Side-chain swaps in a minibinder against a Kutzneria monooxygenase

The starting design was a 64-residue minibinder with two helices, the first lying along a stretch of helix and loop in its target, an antibiotic biosynthesis monooxygenase from Kutzneria. All structures and outcomes here came from computation, and none from experiment.

Target sequence: MAATEIRQPCEAPAGPRTLLRRRSHTTRRHSFGATCNDSPVILTIAEIRVRAGCGDAFVAASRGAIEHILSSPGCRSAKLTRSLEDPCRYLVITEWDSLESHTQQFYYSEHLVNWRSAVSEFFDDPPMVEHVSEVLDARGEL

Starting binder: MTLKERMEQAMITIINFFDPFAGNYIYLMKKRGASKEELEEQWAFAEATKGKLLEVLAEIKKLP

Predicted structure:
Amino acid sequence: MAATEIRQPCEAPAGPRTLLRRRSHTTRRHSFGATCNDSPVILTIAEIRVRAGCGDAFVAASRGAIEHILSSPGCRSAKLTRSLEDPCRYLVITEWDSLESHTQQFYYSEHLVNWRSAVSEFFDDPPMVEHVSEVLDARGEL
Amino acid sequence: MTLKERMEQAMITIINFFDPFAGNYIYLMKKRGASKEELEEQWAFAEATKGKLLEVLAEIKKLP
């Protein structure tokens, strides 16, 4: 049994989120419409609720700070989204080479310190974090 | 690892685990029906505590 028998479930209970629709790791790294990927990309979906009235400040702080996440070894991309239905609700969606890149590398790194230091003052609730493996990546016409 | 590097890593770990701990404590206060004033006080305490931890990390980084 690998040590990656997967860490405990996310401490925050609720998790369901906007499904990923972005171009898959394969489209960013491969241009050929390959028949099958070698390994699935790992996505981390962090739901952040921001205090009312703080949205613009949170976005401004995130604009400068999101590079801390991107610079963590194994991070392929980072995206901040805001719910259209609930303006206080944001998702940070990040792609990783492996689950360990997030759970073991990023979580014990100064990259996370720096990200949280820039933005945590705006949080209304603790972020809820979920890791998902891409199962299907179907795309519309570009 | 040097002693400085060990101290840095220990502090990084403490800071990174403090955030979710403090956040979960406040979340539980909300579920118990804590007032706005109580929640604001607890957030202020958590932020001040994190600030002190960050100051310690910064001081460690100044070591030779």
């Amino acid at each position: 049994m690998a040590a990656t028998e997967i860490r405990q479930p996310c401490e925050a209970p609720a998790g369901p989120r906007t499904l990923l629709r972005r171009r898959s790791h394969t489209t960013r790294r491969h241009s050929f419409g390959a028949t099958c990927n070698d390994s699935p990309v790992i996505l981390t979906i962090a739901e952040i609720r921001v205090r009312a009235g703080c949205g613009d400040a949170f976005v401004a702080a995130s604009r400068g700070a999101i590079e801390h996440i991107l610079s963590s070894p194994g991070c392929r991309s980072a995206k901040l989204t805001r719910s259209l239905e609930d303006p206080c609700r944001y998702l940070v969606i990040t792609e990783w080479d492996s689950l360990e890149s997030h759970t073991q590398q990023f979580y014990y790194s100064e990259h996370l310190v720096n990200w949280r230091s820039a933005v945590s003052e705006f949080f209304d609730d603790p972020p809820m974090v979920e890791h998902v493996s891409e199962v299907l990546d179907a795309r519309g016409e570009l | 690892m040097t002693l400085k590097e060990r101290m840095e890593q220990a502090m990084i770990t403490i800071i990174n685990f403090f955030d979710p701990f403090a956040g979960n404590y406040i979340y539980l206060m909300k579920k118990r029906g804590a007032s706005k004033e109580e929640l604001e006080e607890q957030w202020a305490f958590a932020e001040a505590t994190k600030g002190k931890l960050l100051e310690v990390l910064a001081e460690i980084k100044k070591l030779p």

Residues numbered above 100 belong to the target, and the others belong to the binder unless stated otherwise. On the first helix, Gln9 and Asn16 hydrogen-bonded to the target's backbone, while Ile12, Thr13, Ile15 and Phe17 rested against the surface from Tyr108 to Val113. Asp19 formed a salt bridge with Arg116, and Lys30 another with Asp125. On the second helix, Trp43 touched Phe123, Lys50 hydrogen-bonded to Ser120, and Lys61 paired with Glu110. Each variant was compared with the best design so far, called the reference.

The first swap was G23W, at a glycine that only grazed Pro126. Predicted binding was much stronger, and this variant became the reference. Trp23 lay against Arg116, Ser120, Phe123, Pro126 and Pro127, and the binder moved, giving up the Trp43 and Lys50 contacts. The broad ring probably covered a largely nonpolar patch that glycine had left open.

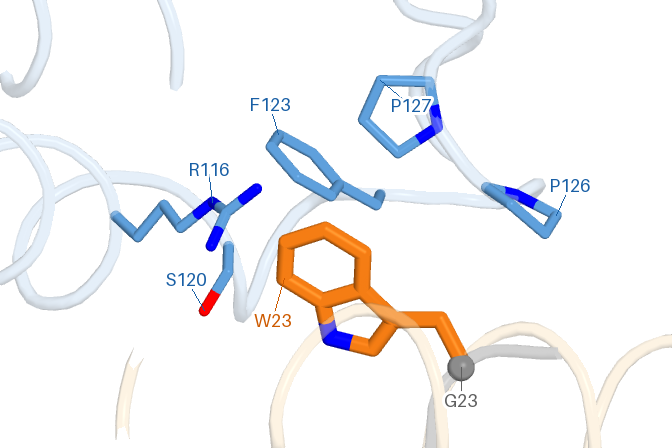
G23W is shown with target Arg116, Ser120, Phe123, Pro126 and Pro127, the old side chain in gray, the new in orange and the target's residues in blue. Dashes in these pictures mark polar contacts in a single prediction; the description keeps to bonds found in a majority of the models.

N16Y+L54F replaced Asn16, which touched Leu112 and hydrogen-bonded to the backbone at Tyr107 and Ser109, and Leu54, which sat at the fringe of Val113 and Ser117. The variant scored far below the reference. It could not be placed reliably on the target, and either swap could have been responsible.

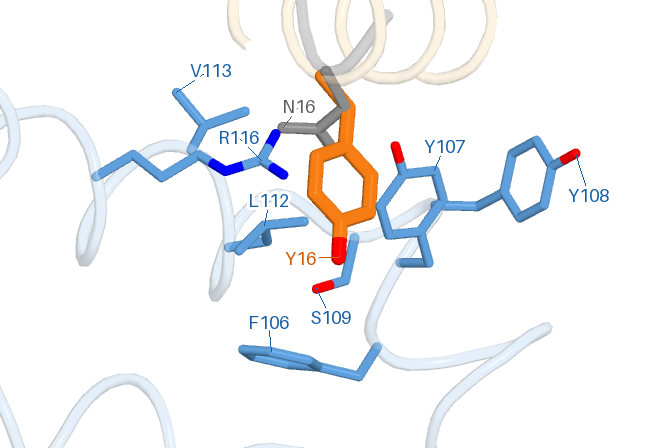
N16Y is overlaid on the reference pose, near target Tyr107, Ser109, Leu112 and Arg116.

P20S+L54F combined the same swap at Leu54 with one at Pro20, which lightly brushed Tyr107 and Arg116. Predicted affinity fell sharply, again with no dependable placement. The shared phenylalanine became a suspect, although it was never tested alone.

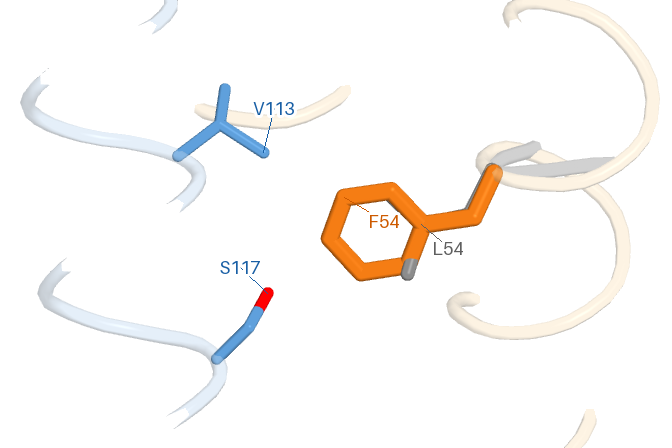
L54F is overlaid on the reference pose, beside target Val113 and Ser117.

In N16L+L54F, leucine took the place of the hydrogen-bonding Asn16, and the lightly engaged Leu54 again became phenylalanine. This was computed to be highly unfavorable, and the binding position was uncertain. Leucine cannot make the amide's hydrogen bonds, but any cost of that could not be separated from L54F.

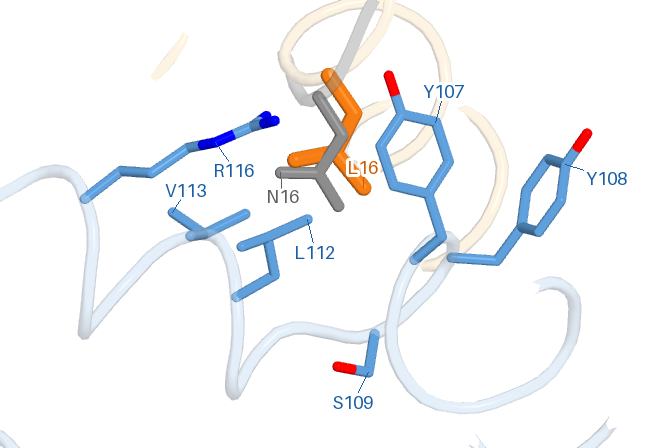
L54F's partner swap, N16L, is overlaid on the reference pose, near target Tyr107, Ser109 and Leu112.

L54E+K61E put acids at Leu54, near Val113 and Ser117, and at Lys61, the salt-bridge partner of Glu110. The pair was expected to hurt badly. No trustworthy complex emerged, and repulsion between Glu61 and Glu110 was one plausible cause.

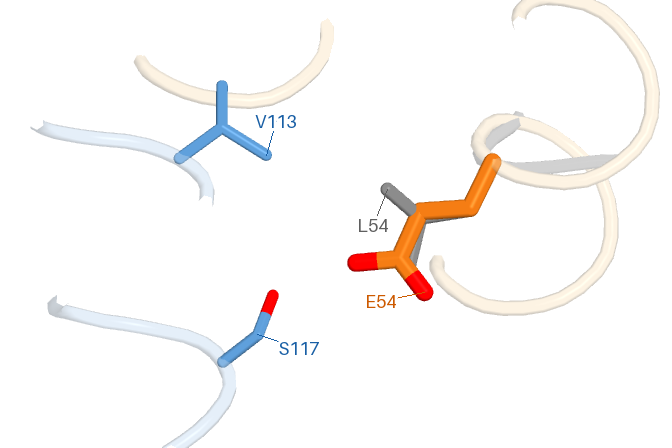
L54E is overlaid on the reference pose, beside target Val113 and Ser117.

D19E+W23S lengthened the acid paired with Arg116 and shrank the tryptophan spanning Arg116 to Pro127. Predicted binding was far weaker. Glu19 leaned on Arg116 and hydrogen-bonded to Ser120, but Ser23 reached only Pro126. Uncovering the patch beneath the ring was the likeliest reason.

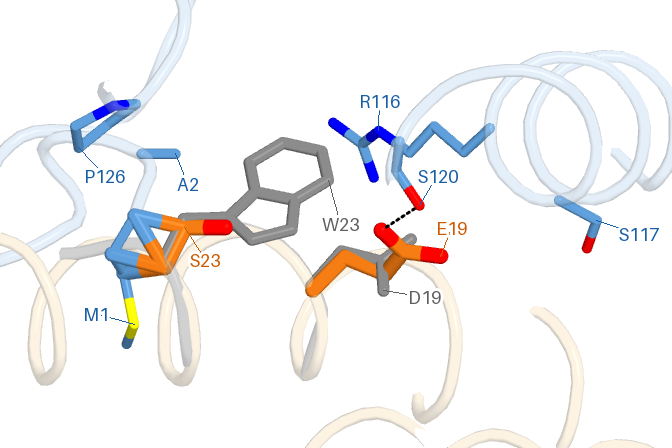
D19E+W23S is shown with target Arg116, Ser117, Ser120 and Pro126.

D19E+W43R made the same change to Arg116's partner and replaced Trp43, by now only skimming Phe123. This variant scored above the reference and succeeded it. Glu19 exchanged the salt bridge for a hydrogen bond to Ser120 while still touching Arg116, and Arg43 paired with Asp124. A small rearrangement also brought Pro20 against Arg116. A positive charge should suit the acidic loop, though neither swap was isolated.

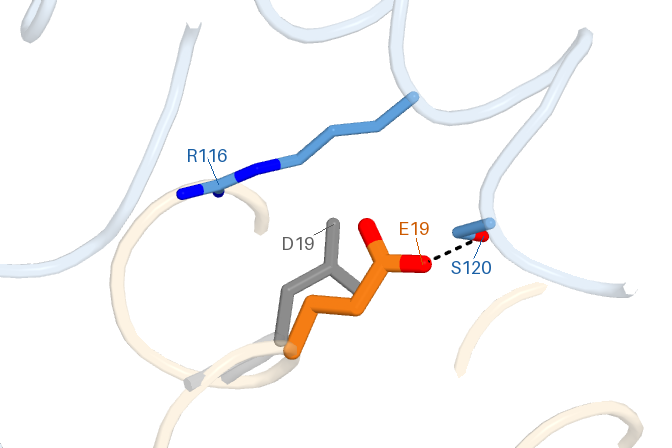
D19E is shown with target Arg116 and Ser120.

K61R changed the lysine paired with Glu110 into another basic residue. Predicted affinity fell. Arg61 kept the salt bridge, so the contacts did not explain the difference.

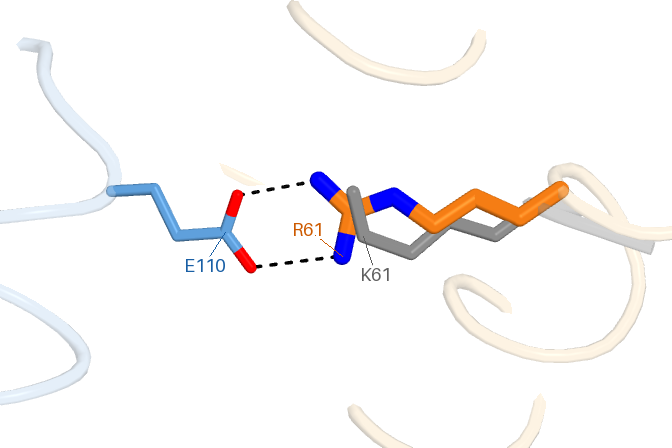
K61R is shown with target Glu110.

N16W+Y27W placed tryptophans at the backbone-bonding Asn16 and at Tyr27, which rested on Asp125 and Pro126. The variant scored about level with the reference, which was kept. Trp16 touched Tyr107, Tyr108, Val113 and the target's Pro13 and Pro16, and Trp27 retained the tyrosine's partners. The binder resettled, with Glu19 gaining a salt bridge to Arg116 but Gln9 and Thr13 leaving Tyr108. Gains and losses may have cancelled.

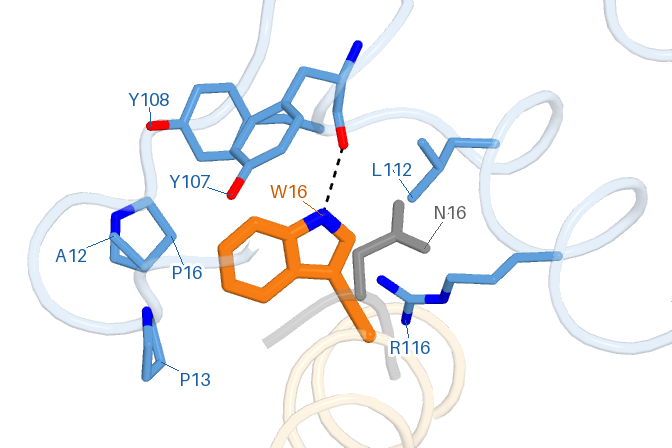
N16W is shown with target Pro13, Pro16, Tyr107, Tyr108 and Arg116.

Y27K+K50E altered the tyrosine on Asp125 and Pro126 and a lysine loosely adjoining Arg116, Ser117 and Ser120. It was computed to be strongly unfavorable. Lys27 paired with the target's Glu5 instead, Glu50 remained marginal, and the binder's new position drew Trp23 off Arg116 and Ser120. A ring at position 27 may have helped hold that helix in place.

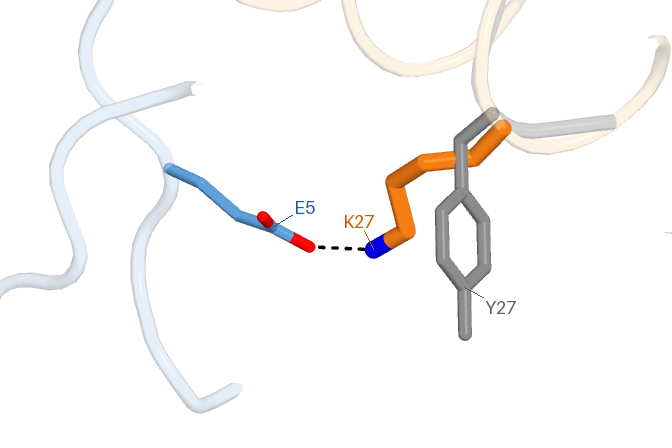
Y27K is shown with target Glu5.

I12M replaced the isoleucine lying against Ser109 and Glu110. Predicted binding weakened greatly. Met12 kept both partners and added Val113, so the contacts offered no clear explanation. Perhaps the branched, less flexible isoleucine fitted better.

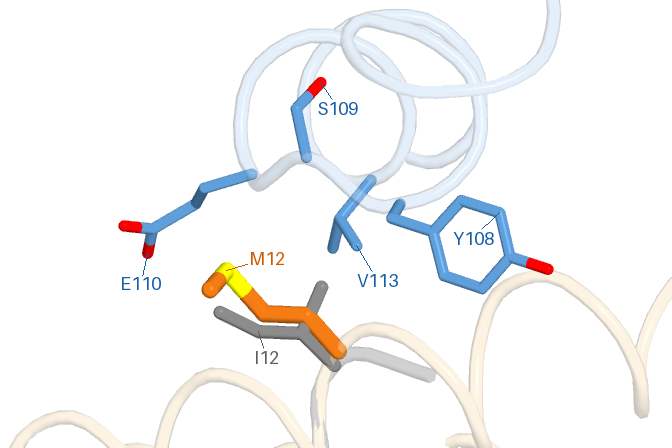
I12M is shown with target Tyr108, Ser109, Glu110 and Val113.

I12M+R43W repeated that swap beside Ser109 and Glu110 and returned Arg43, the partner of Asp124, to tryptophan. It scored far below the reference and had no reliable placement. Since I12M alone had a large predicted cost, little could be inferred about position 43.

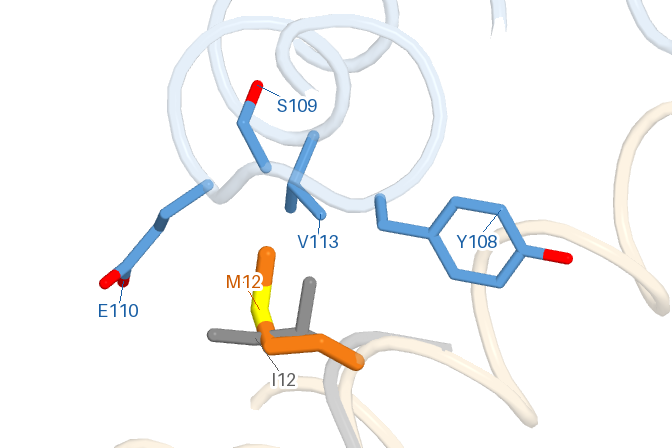
I12M is overlaid on the reference pose, near target Ser109, Glu110 and Val113.

Q9L+Y27N removed the glutamine bonded to the backbone of Tyr108 and the ring over Asp125 and Pro126. These swaps were expected to hurt. Leu9 scarcely reached Tyr108, Asn27 kept only Pro126, and Trp23 slid from Arg116 and Ser120 toward Asp124 and Asp125. Both the missing hydrogen bond and the smaller side chain at 27 could have contributed.

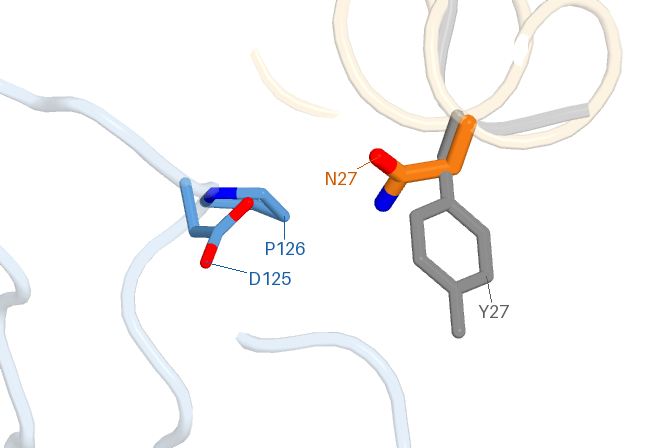
Y27N is shown with target Asp125 and Pro126.

F17K+L28N made two nonpolar positions polar: Phe17, which touched Tyr107 and Tyr108, and Leu28, which had no consistent partner. Predicted affinity rose, and the variant became the reference. Neither new residue made a lasting contact, and Asn24 left Pro126, so the contacts did not account for the gain. Polar side chains may simply have suited these positions better.

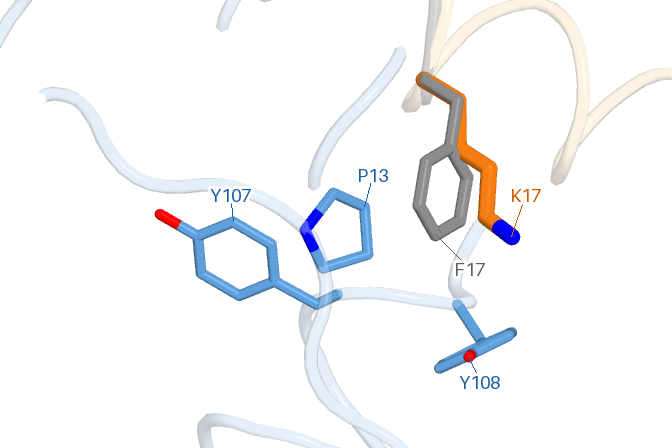
F17K is shown with target Pro13, Tyr107 and Tyr108.

K30Q neutralized the lysine that formed salt bridges with Asp124 and Asp125. Predicted binding was much weaker. Gln30 found no regular partner, which suggested that the positive charge was important beside this acidic loop.

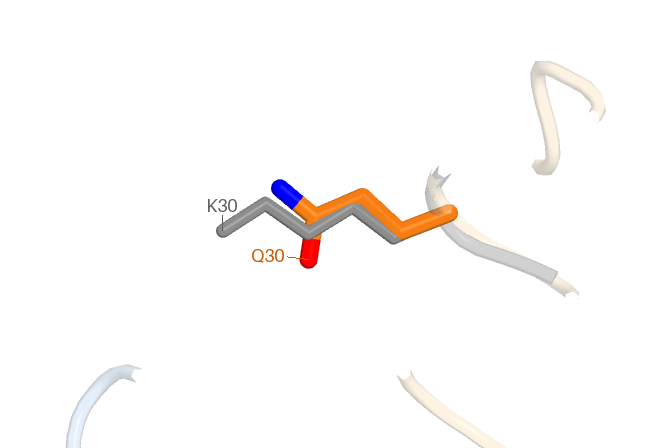
K30Q is shown with no target residue close enough to be drawn.

K17L put a nonpolar side chain back at position 17, where lysine had no persistent contact. It scored below the reference. Leu17 also stayed clear of the target, consistent with an exposed position that preferred a polar residue.

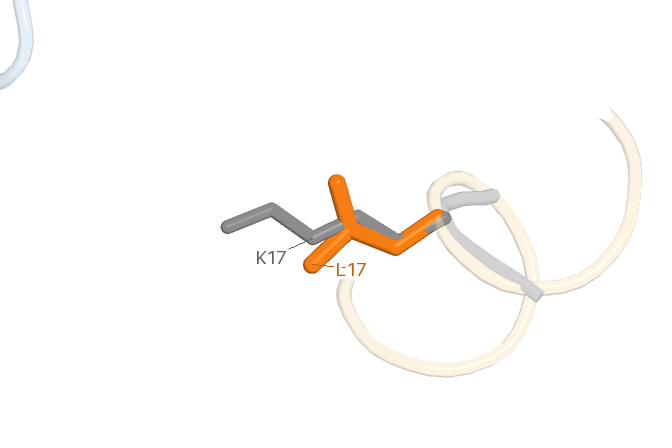
K17L is shown with no target residue near enough to appear.

L57Y enlarged a second-helix leucine that just reached Glu110. The swap was computed to be unfavorable. Tyr57 lay against Glu110 and hydrogen-bonded to it, so the contacts alone gave no reason for the decline.

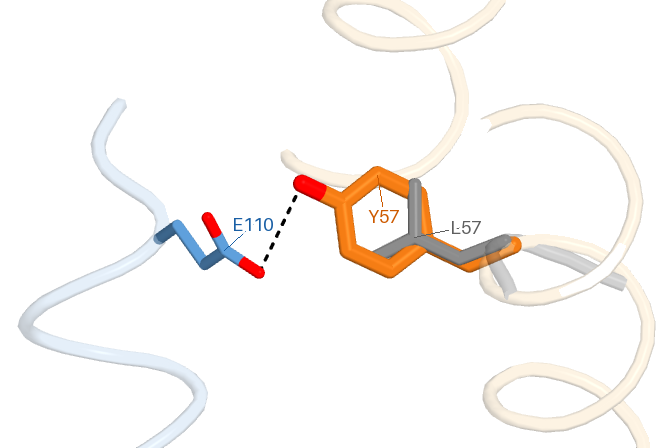
L57Y is shown with target Glu110.

L54V shortened the leucine at the edge of Val113 and Ser117. Predicted affinity dropped. Val54 kept only a faint contact with Ser117. Its shorter reach, or valine's poorer fit in a helix, may have been the cause.

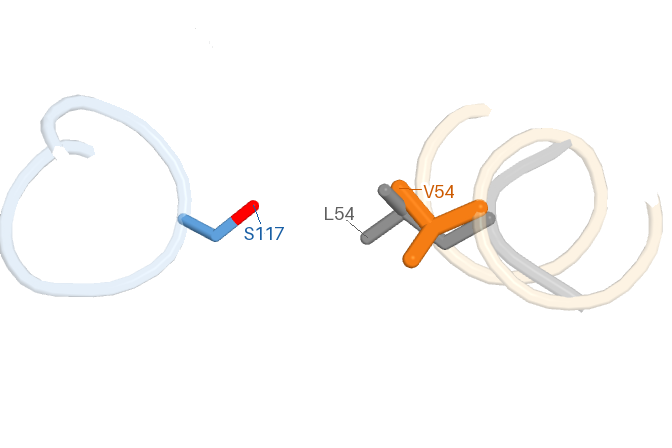
L54V is shown with target Ser117.

P20D+L54K introduced charges at Pro20, which rested on Arg116, and at Leu54, close to Val113 and Ser117. Predicted binding was essentially unchanged, and the reference stayed. Asp20 hydrogen-bonded to Tyr107 and paired with Arg116, while Lys54 touched Val113 and hydrogen-bonded to Ser117. Trp23, however, lost Arg116 and Pro127, which may have offset the new bonds.

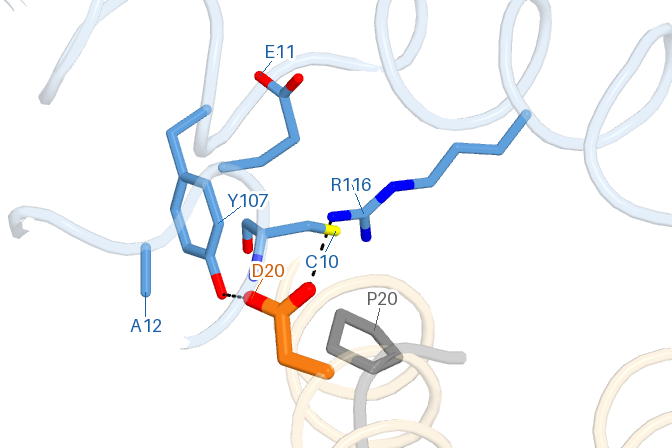
P20D is shown with target Tyr107 and Arg116.

The best design overall carried F17K+D19E+G23W+L28N+W43R and scored far above the starting design. Its modelled interface was confident, although the salt bridge from Arg43 to Asp124 was not among its final contacts.

Final binder: MTLKERMEQAMITIINKFEPFAWNYIYNMKKRGASKEELEEQRAFAEATKGKLLEVLAEIKKLP

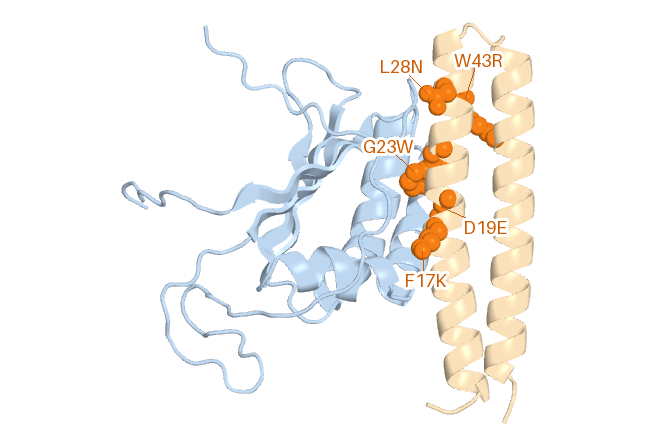
The final complex is shown with the target in pale blue, the binder in pale orange and the side chains that differ from the start as orange spheres.

The predictions favored an interface carried mainly by the first helix. The clearest preferences were a large aromatic ring at 23 over Phe123, Pro126 and Pro127, a positive charge at 30 facing Asp124 and Asp125, and isoleucine rather than methionine at 12. Evidence from paired swaps more tentatively supported an aromatic residue at 27, glutamate at 19 with arginine at 43, and the backbone hydrogen bonds of Gln9 and Asn16, though tryptophan at 16 was tolerated in one pairing. Polar residues were favored at 17 and possibly 28. On the second helix, the predictions preferred lysine at 61 opposite Glu110 and leucine at 54 and 57. They argued against shrinking Trp23, neutralizing Lys30 or placing valine at 54, and probably against phenylalanine at 54 or acids at 54 and 61 together. Extra contacts alone were a poor guide to predicted affinity.